# Tuning a minibinder against translation initiation factor IF-1

A histidine stands out from a strand of translation initiation factor IF-1, amid a site rich in arginine, lysine and methionine. The starting minibinder, 90 residues long, met this surface with its third and fourth helices and the loop between them.

Target sequence: MSKSDVIEIEGVVIEKLPNTMFQVELENGHQVLAHISGKLRMNYIRILPGDKVTIELSPYDLSKGRIIWRDK

Starting binder: EMTLAEQLQALLDELKAGGDPDDIWRRAHEVLAEIPDRAARNFFNAFVDDIMTGLAIALKAPQEDETPEAFFADFQVMTNMVDEYEKAQQ

The two are predicted to dock like this:
């Protein structure tokens, strides 16, 4: 996988929003709107405020992303 | 002459009207395949997969905060993002 295909960054979940979306704050203070990946959903992973997560960012809009991993 | 976003919007309208989710999933990938930038295409393919996986689960075992309607709304978010992407590409 080339590095141009994926931008991943860590953050902390601030709030669960309606319609399966989450507000996530990155360490640089930037906030992103992210949805949980289908893989995590199929594995019954719950995302709660305070969780540390890895976000795959949209390559054209760094304020949007997918939650692909939950620490812990 | 429809933009990719307009094509996705039409698929979402079909989905809300009771269209076959598996058929719509395949057709959404066909629309997204026209995105020339590999990184953008891969992101949106993953996004639509996440949405349609969630919808398939919700249709079989609905949960209070993960209803089919929630995934229709997620599909709308994706459609809007493709619209913004297309506008940025000219």
């Amino acid at each position: 996988m080339s590095k141009s295909d994926v931008i991943e960054i860590e953050g902390v979940v601030i709030e669960k929003l309606p319609n399966t979306m989450f507000q996530v704050e990155l360490e640089n203070g930037h906030q992103v709107l992210a949805h949980i990946s289908g893989k995590l959903r199929m594995n019954y992973i719950r995302i709660l405020p305070g969780d540390k997560v890895t976000i795959e960012l949209s390559p054209y809009d760094l304020s949007k992303g997918r939650i692909i991993w939950r620490d812990k | 002459e429809m933009t990719l976003a307009e094509q996705l919007q039409a698929l979402l309208d079909e989905l809300k009207a009771g269209g076959d989710p598996d058929d719509i999933w395949r057709r959404a990938h066909e629309v997204l395949a026209e995105i020339p930038d590999r990184a953008a295409r891969n992101f949106f393919n993953a996004f639509v997969d996440d949405i349609m996986t969630g919808l398939a689960i919700a249709l079989k075992a609905p949960q209070e905060d993960e209803t089919p309607e929630a995934f229709f709304a997620d599909f709308q978010v994706m459609t809007n993002m493709v619209d913004e992407y297309e506008k940025a590409q000219q």

Every structure here was predicted, and every binding outcome was computed from the modelled interface rather than measured.

## Round 1: Alanine 73 to glycine

The binder's Ala73, in helix 4, rested against the target's Asn19. Checked computationally, glycine looked like an upgrade, and this variant became the working design.

Gly73 only grazed Asn19, while the binder's Asp74 settled against that residue. Removing the methyl group may have let the helix sit closer. Elsewhere, the binder's Asp65 switched its salt bridge from target Lys16 to Arg46, and the binder's Arg38 lost its bridge to target Asp5.

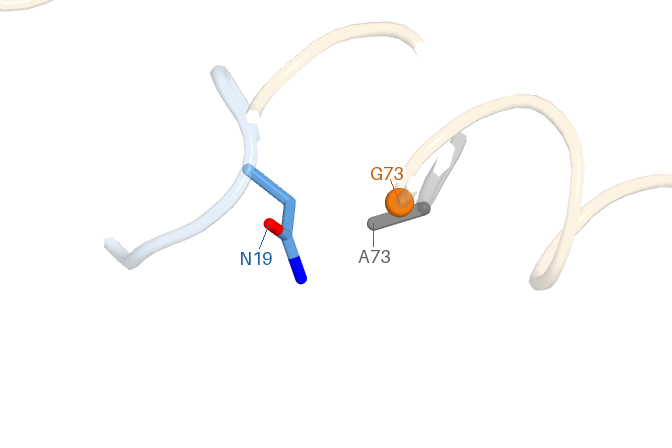
Alanine 73 (gray) to glycine (orange), with the target's Asn19 in blue. Throughout, dashed lines are the polar contacts of just the one model drawn; only those that persist from model to model count as bonds in the text.

## Round 2: Glycine 73 to phenylalanine

The binder's Gly73, scarcely in contact with target Asn19, was changed to phenylalanine. The predicted binding outlook was strongly negative, so glycine stayed.

The ring lay against Asn19, but the binder's Asp74 lost that contact, and its Phe44 parted from target Tyr60. The bulk probably shifted the binder enough to disturb distant packing.

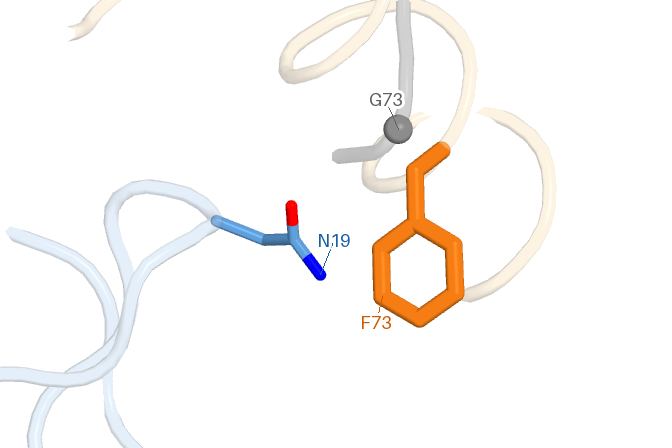
Glycine 73 to phenylalanine, beside the target's Asn19.

## Round 3: Glycine 73 to asparagine

Asparagine next replaced the same glycine beside target Asn19. The variant's predicted affinity came out behind that of the working design, and it was set aside.

Asn73 hydrogen-bonded to Asn19, yet the binder's Asp74 again lost its packing there. Space seemed to matter more than an added bond.

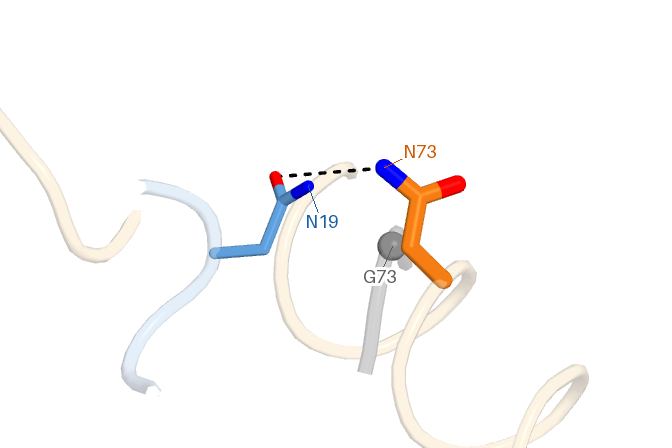
Glycine 73 to asparagine, beside the target's Asn19.

## Round 4: Methionine 81 to glutamate

In helix 4, the binder's Met81 lay against target Tyr60 and Lys64. Given glutamate there, the variant was expected to surpass the working design in binding, and the substitution was kept.

Glu81 retained both contacts, adding a hydrogen bond to Tyr60 and a salt bridge to Lys64. Its methylene groups could still pack while its carboxylate engaged polar partners, a likely source of the gain. The binder's Phe43 also reached Tyr60, and its Arg38 rejoined target Asp5.

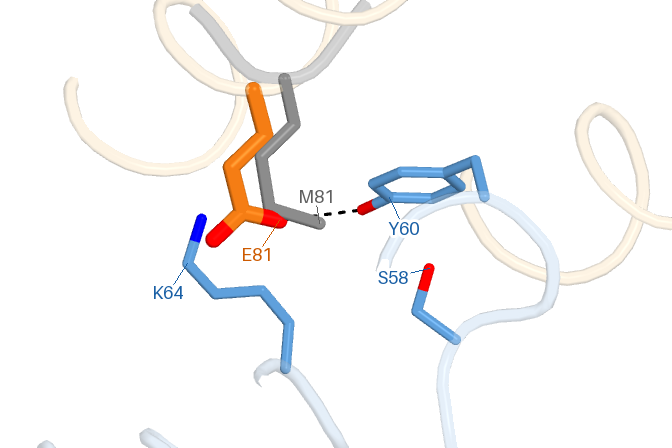
Methionine 81 to glutamate, with the target's Ser58, Tyr60 and Lys64.

## Round 5: Phenylalanine 71 to tryptophan

The binder's Phe71, also in helix 4, leaned on target Thr20 and Arg41. In the tryptophan variant, modelled recognition of the target was poorer, so phenylalanine remained.

Trp71 touched the same residues, and the binder's Glu66 gained packing against Arg41. These contacts did not explain the decline, though the larger ring may have fitted less comfortably.

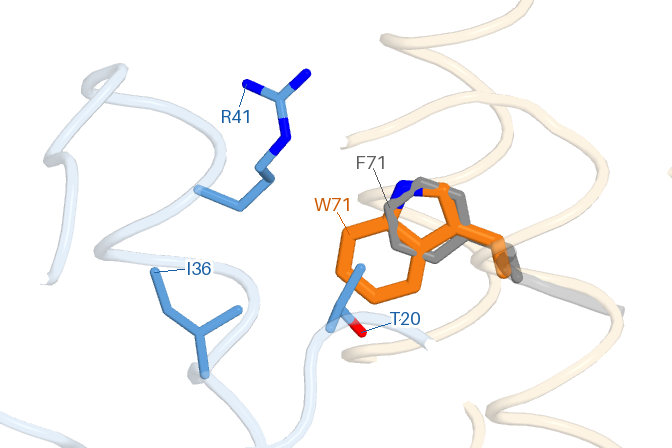
Phenylalanine 71 to tryptophan, with the target's Thr20, Ile36 and Arg41.

## Round 6: Aspartate 50 to glutamate

The binder's Asp50, in helix 3, nestled against target His35, Ser37 and Gly38. It hydrogen-bonded to His35 and the Gly38 backbone and formed a salt bridge with target Arg66. Checked in silico, glutamate looked like a large downgrade and was rejected.

The variant could not be placed reliably on the target, so there were no new contacts to interpret. Because the charge was unchanged, the likely fault was length: an extra methylene could push the carboxylate out of register with its partners.

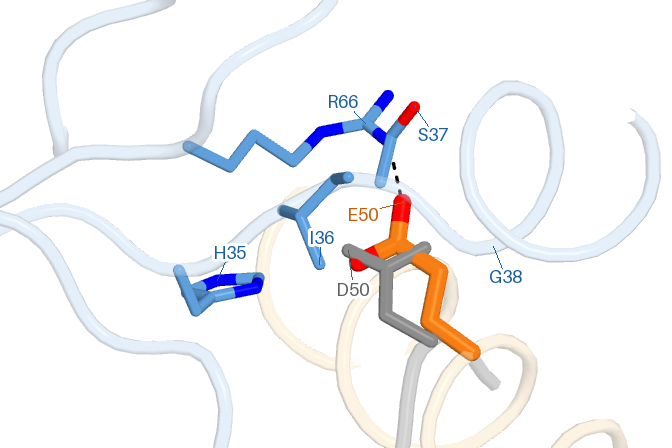
Aspartate 50 to glutamate, with the target's His35, Ser37, Gly38 and Arg66.

## Round 7: Alanine 40 to valine

The binder's Ala40, in helix 3, only brushed target Pro59 and Tyr60. With valine, the computed binding outlook was positive, and the substitution joined the working design.

Val40 made fuller contact with Tyr60. Its branched, nonpolar side chain probably filled space beside the ring that alanine had left open.

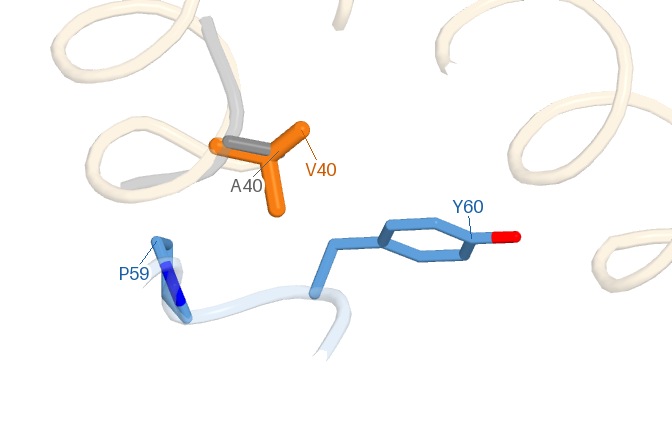
Alanine 40 to valine, with the target's Pro59 and Tyr60.

## Round 8: Aspartate 74 to leucine

In helix 4, the binder's Asp74 touched target Asn19 and hydrogen-bonded to Thr20. The leucine variant came out ahead in predicted affinity and became the working design.

Leu74 exchanged those partners for target Met21 and His35. Covering the methionine and the histidine ring apparently outweighed a hydrogen bond for which water could compete.

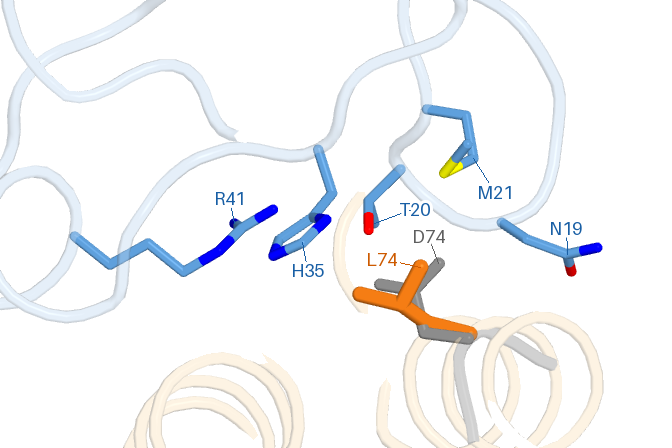
Aspartate 74 to leucine, with the target's Asn19, Thr20, Met21 and His35.

## Round 9: Phenylalanine 71 to glutamine

The binder's Phe71 still rested on target Thr20 and Arg41. Given glutamine, the variant was expected to bind about as well as the working design, which kept phenylalanine.

Gln71 hydrogen-bonded to Arg41, perhaps compensating for the lost packing. An aromatic ring therefore seemed optional here.

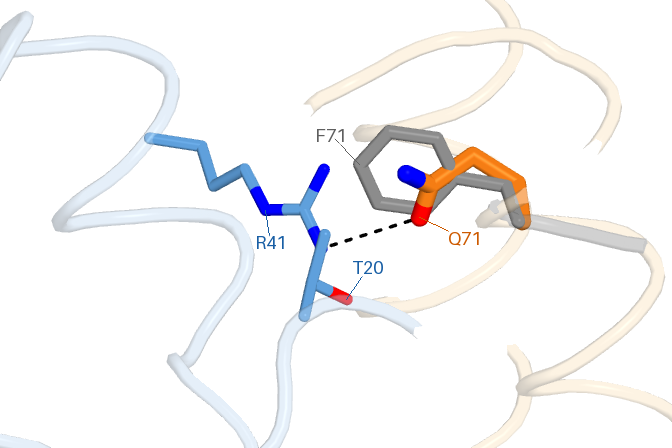
Phenylalanine 71 to glutamine, with the target's Thr20 and Arg41.

## Round 10: Arginine 38 to glutamate

The binder's Arg38, in helix 3, formed a salt bridge with target Asp5. With glutamate reversing the charge, predicted recognition was essentially unchanged, and arginine stayed.

Glu38 lost the bridge and only skimmed target Met1. That ion pair, which had come and gone in earlier rounds, probably contributed little.

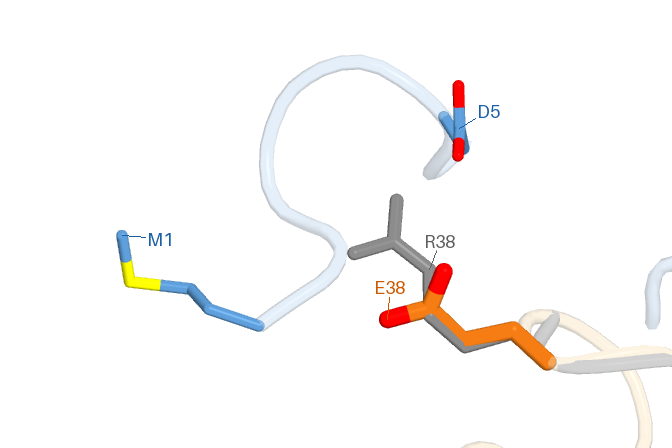
Arginine 38 to glutamate, with the target's Met1 and Asp5.

## Round 11: Isoleucine 57 to methionine

Farther along helix 3, the binder's Ile57 contacted target Arg41 and Met42. In the calculation, methionine looked like an even trade and was not adopted.

Met57 kept both partners and reached target Tyr44, while the binder's Arg38 met target Met1. The cost of ordering a flexible side chain may have offset the added contact.

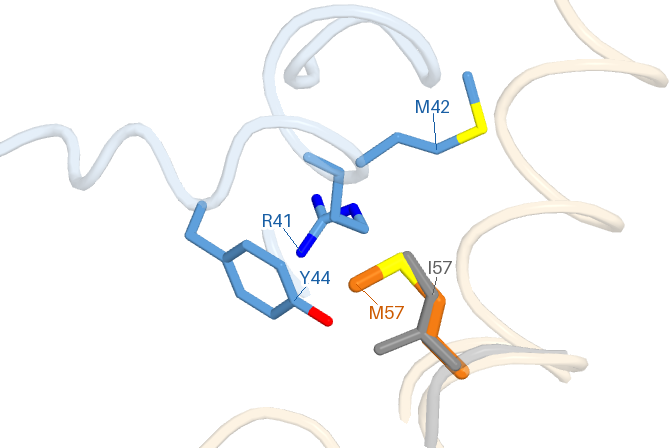
Isoleucine 57 to methionine, with the target's Arg41, Met42 and Tyr44.

## Round 12: Isoleucine 35 to valine

The binder's Ile35 sat in a loop with no lasting target contact. For valine, the predicted binding outlook was neutral, and isoleucine remained.

Val35 likewise found no partner, so the trimmed carbon presumably mattered little to the interface.

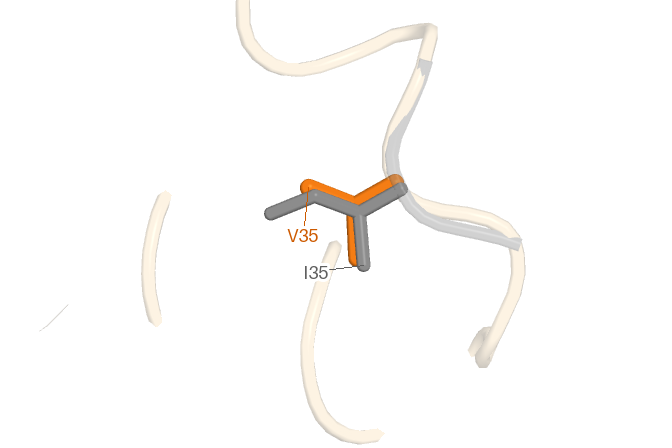
Isoleucine 35 to valine, with no target residue near enough to show.

## Round 13: Phenylalanine 47 to methionine

The binder's Phe47, in helix 3, lay against target His35. The methionine variant came out about even in computed affinity and was not carried forward.

Met47 also covered His35, although the binder's Val40 lost a contact with target Pro59. Nonpolar bulk seemed sufficient here, with or without a ring.

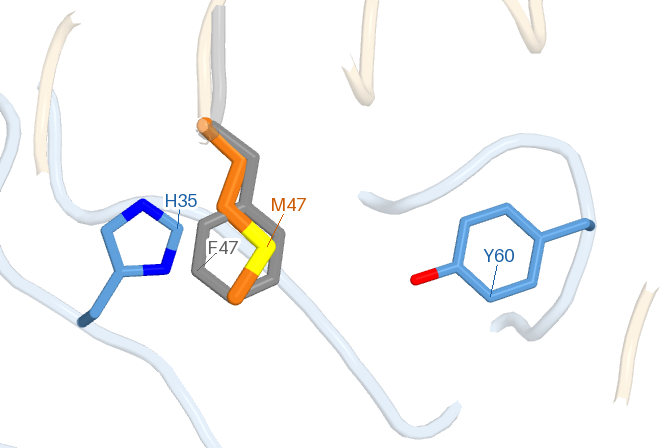
Phenylalanine 47 to methionine, with the target's His35 and Tyr60.

## Round 14: Alanine 70 to threonine

In helix 4, the binder's Ala70 made only glancing contact with target Asn19 and Thr20. Given threonine, binding was expected roughly to equal that of the working design, so alanine stayed.

Thr70 pressed against both residues, and the binder's Glu66 hydrogen-bonded to Thr20. The binder's Phe71 lost its hold on Thr20, however, suggesting that gains and losses cancelled.

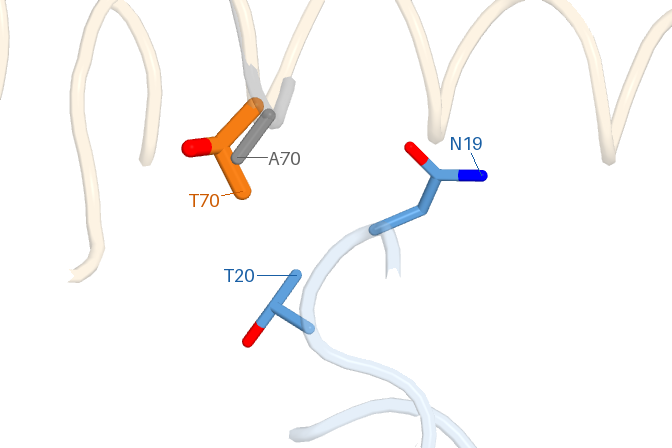
Alanine 70 to threonine, with the target's Asn19 and Thr20.

## Round 15: Leucine 74 to phenylalanine

The binder's Leu74 covered target Met21 and His35. In the phenylalanine variant, predicted recognition was poorer, and leucine was retained.

Phe74 had the same partners, and the binder's Glu84 gained a salt bridge to target Lys64. The contacts left the decline unexplained, but a broad, rigid ring may have matched the surface less well.

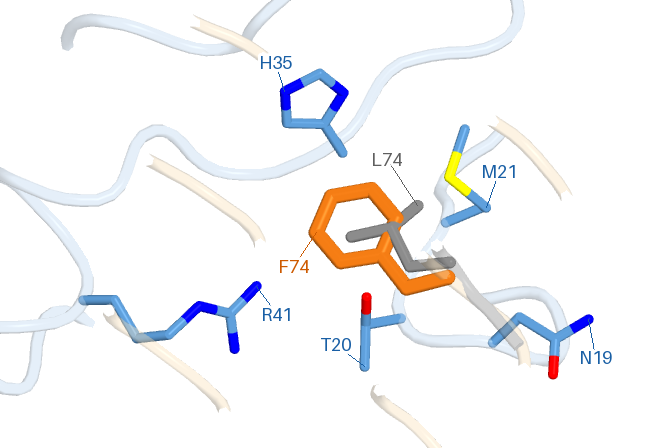
Leucine 74 to phenylalanine, with target residues including Met21 and His35.

## Round 16: Glutamine 63 to asparagine

The binder's Gln63, in the connecting loop, just reached target Arg46. Checked computationally, asparagine made no clear difference, and glutamine stayed.

The shorter Asn63 had no persistent partner, suggesting that the original contact was dispensable.

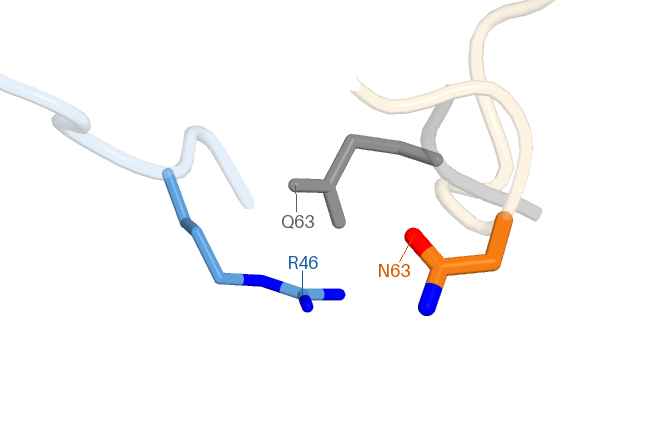
Glutamine 63 to asparagine, with the target's Arg46.

## The resulting design

The best design carried Val40, Gly73, Leu74 and Glu81, and its predicted binding ranked far above that of the start.

Final binder: EMTLAEQLQALLDELKAGGDPDDIWRRAHEVLAEIPDRAVRNFFNAFVDDIMTGLAIALKAPQEDETPEAFFGLFQVMTNEVDEYEKAQQ

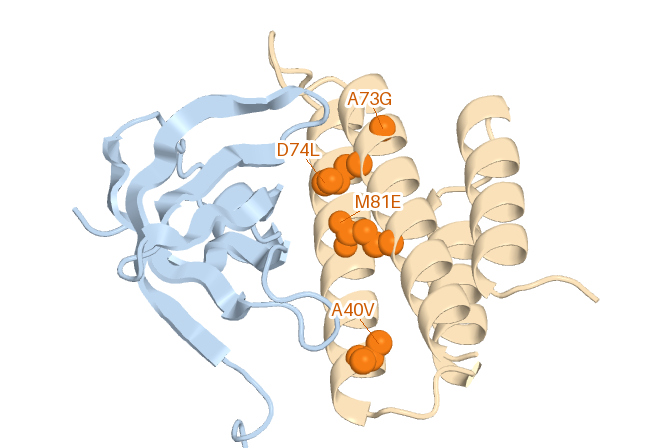
The final complex, with the target pale blue, the binder pale orange and side chains that differ from the start as orange spheres.

## What the target asks of a binder

On helix 3, the predictions favored aspartate at position 50, engaging target His35, Gly38 and Arg66, with phenylalanine or methionine nearby at 47. Around target Tyr60, they favored a nonpolar valine at 40 and a hydrogen-bonding glutamate at 81, whose salt bridge to target Lys64 was absent from the final model. The binder's Phe43 packed broadly across this region, though its importance went untested.

On helix 4, the predictions favored glycine at 73, beside target Asn19, and leucine at 74, against target Met21 and His35. Position 71 accepted phenylalanine or glutamine. They argued against lengthening Asp50, crowding position 73, or introducing tryptophan at 71 or phenylalanine at 74.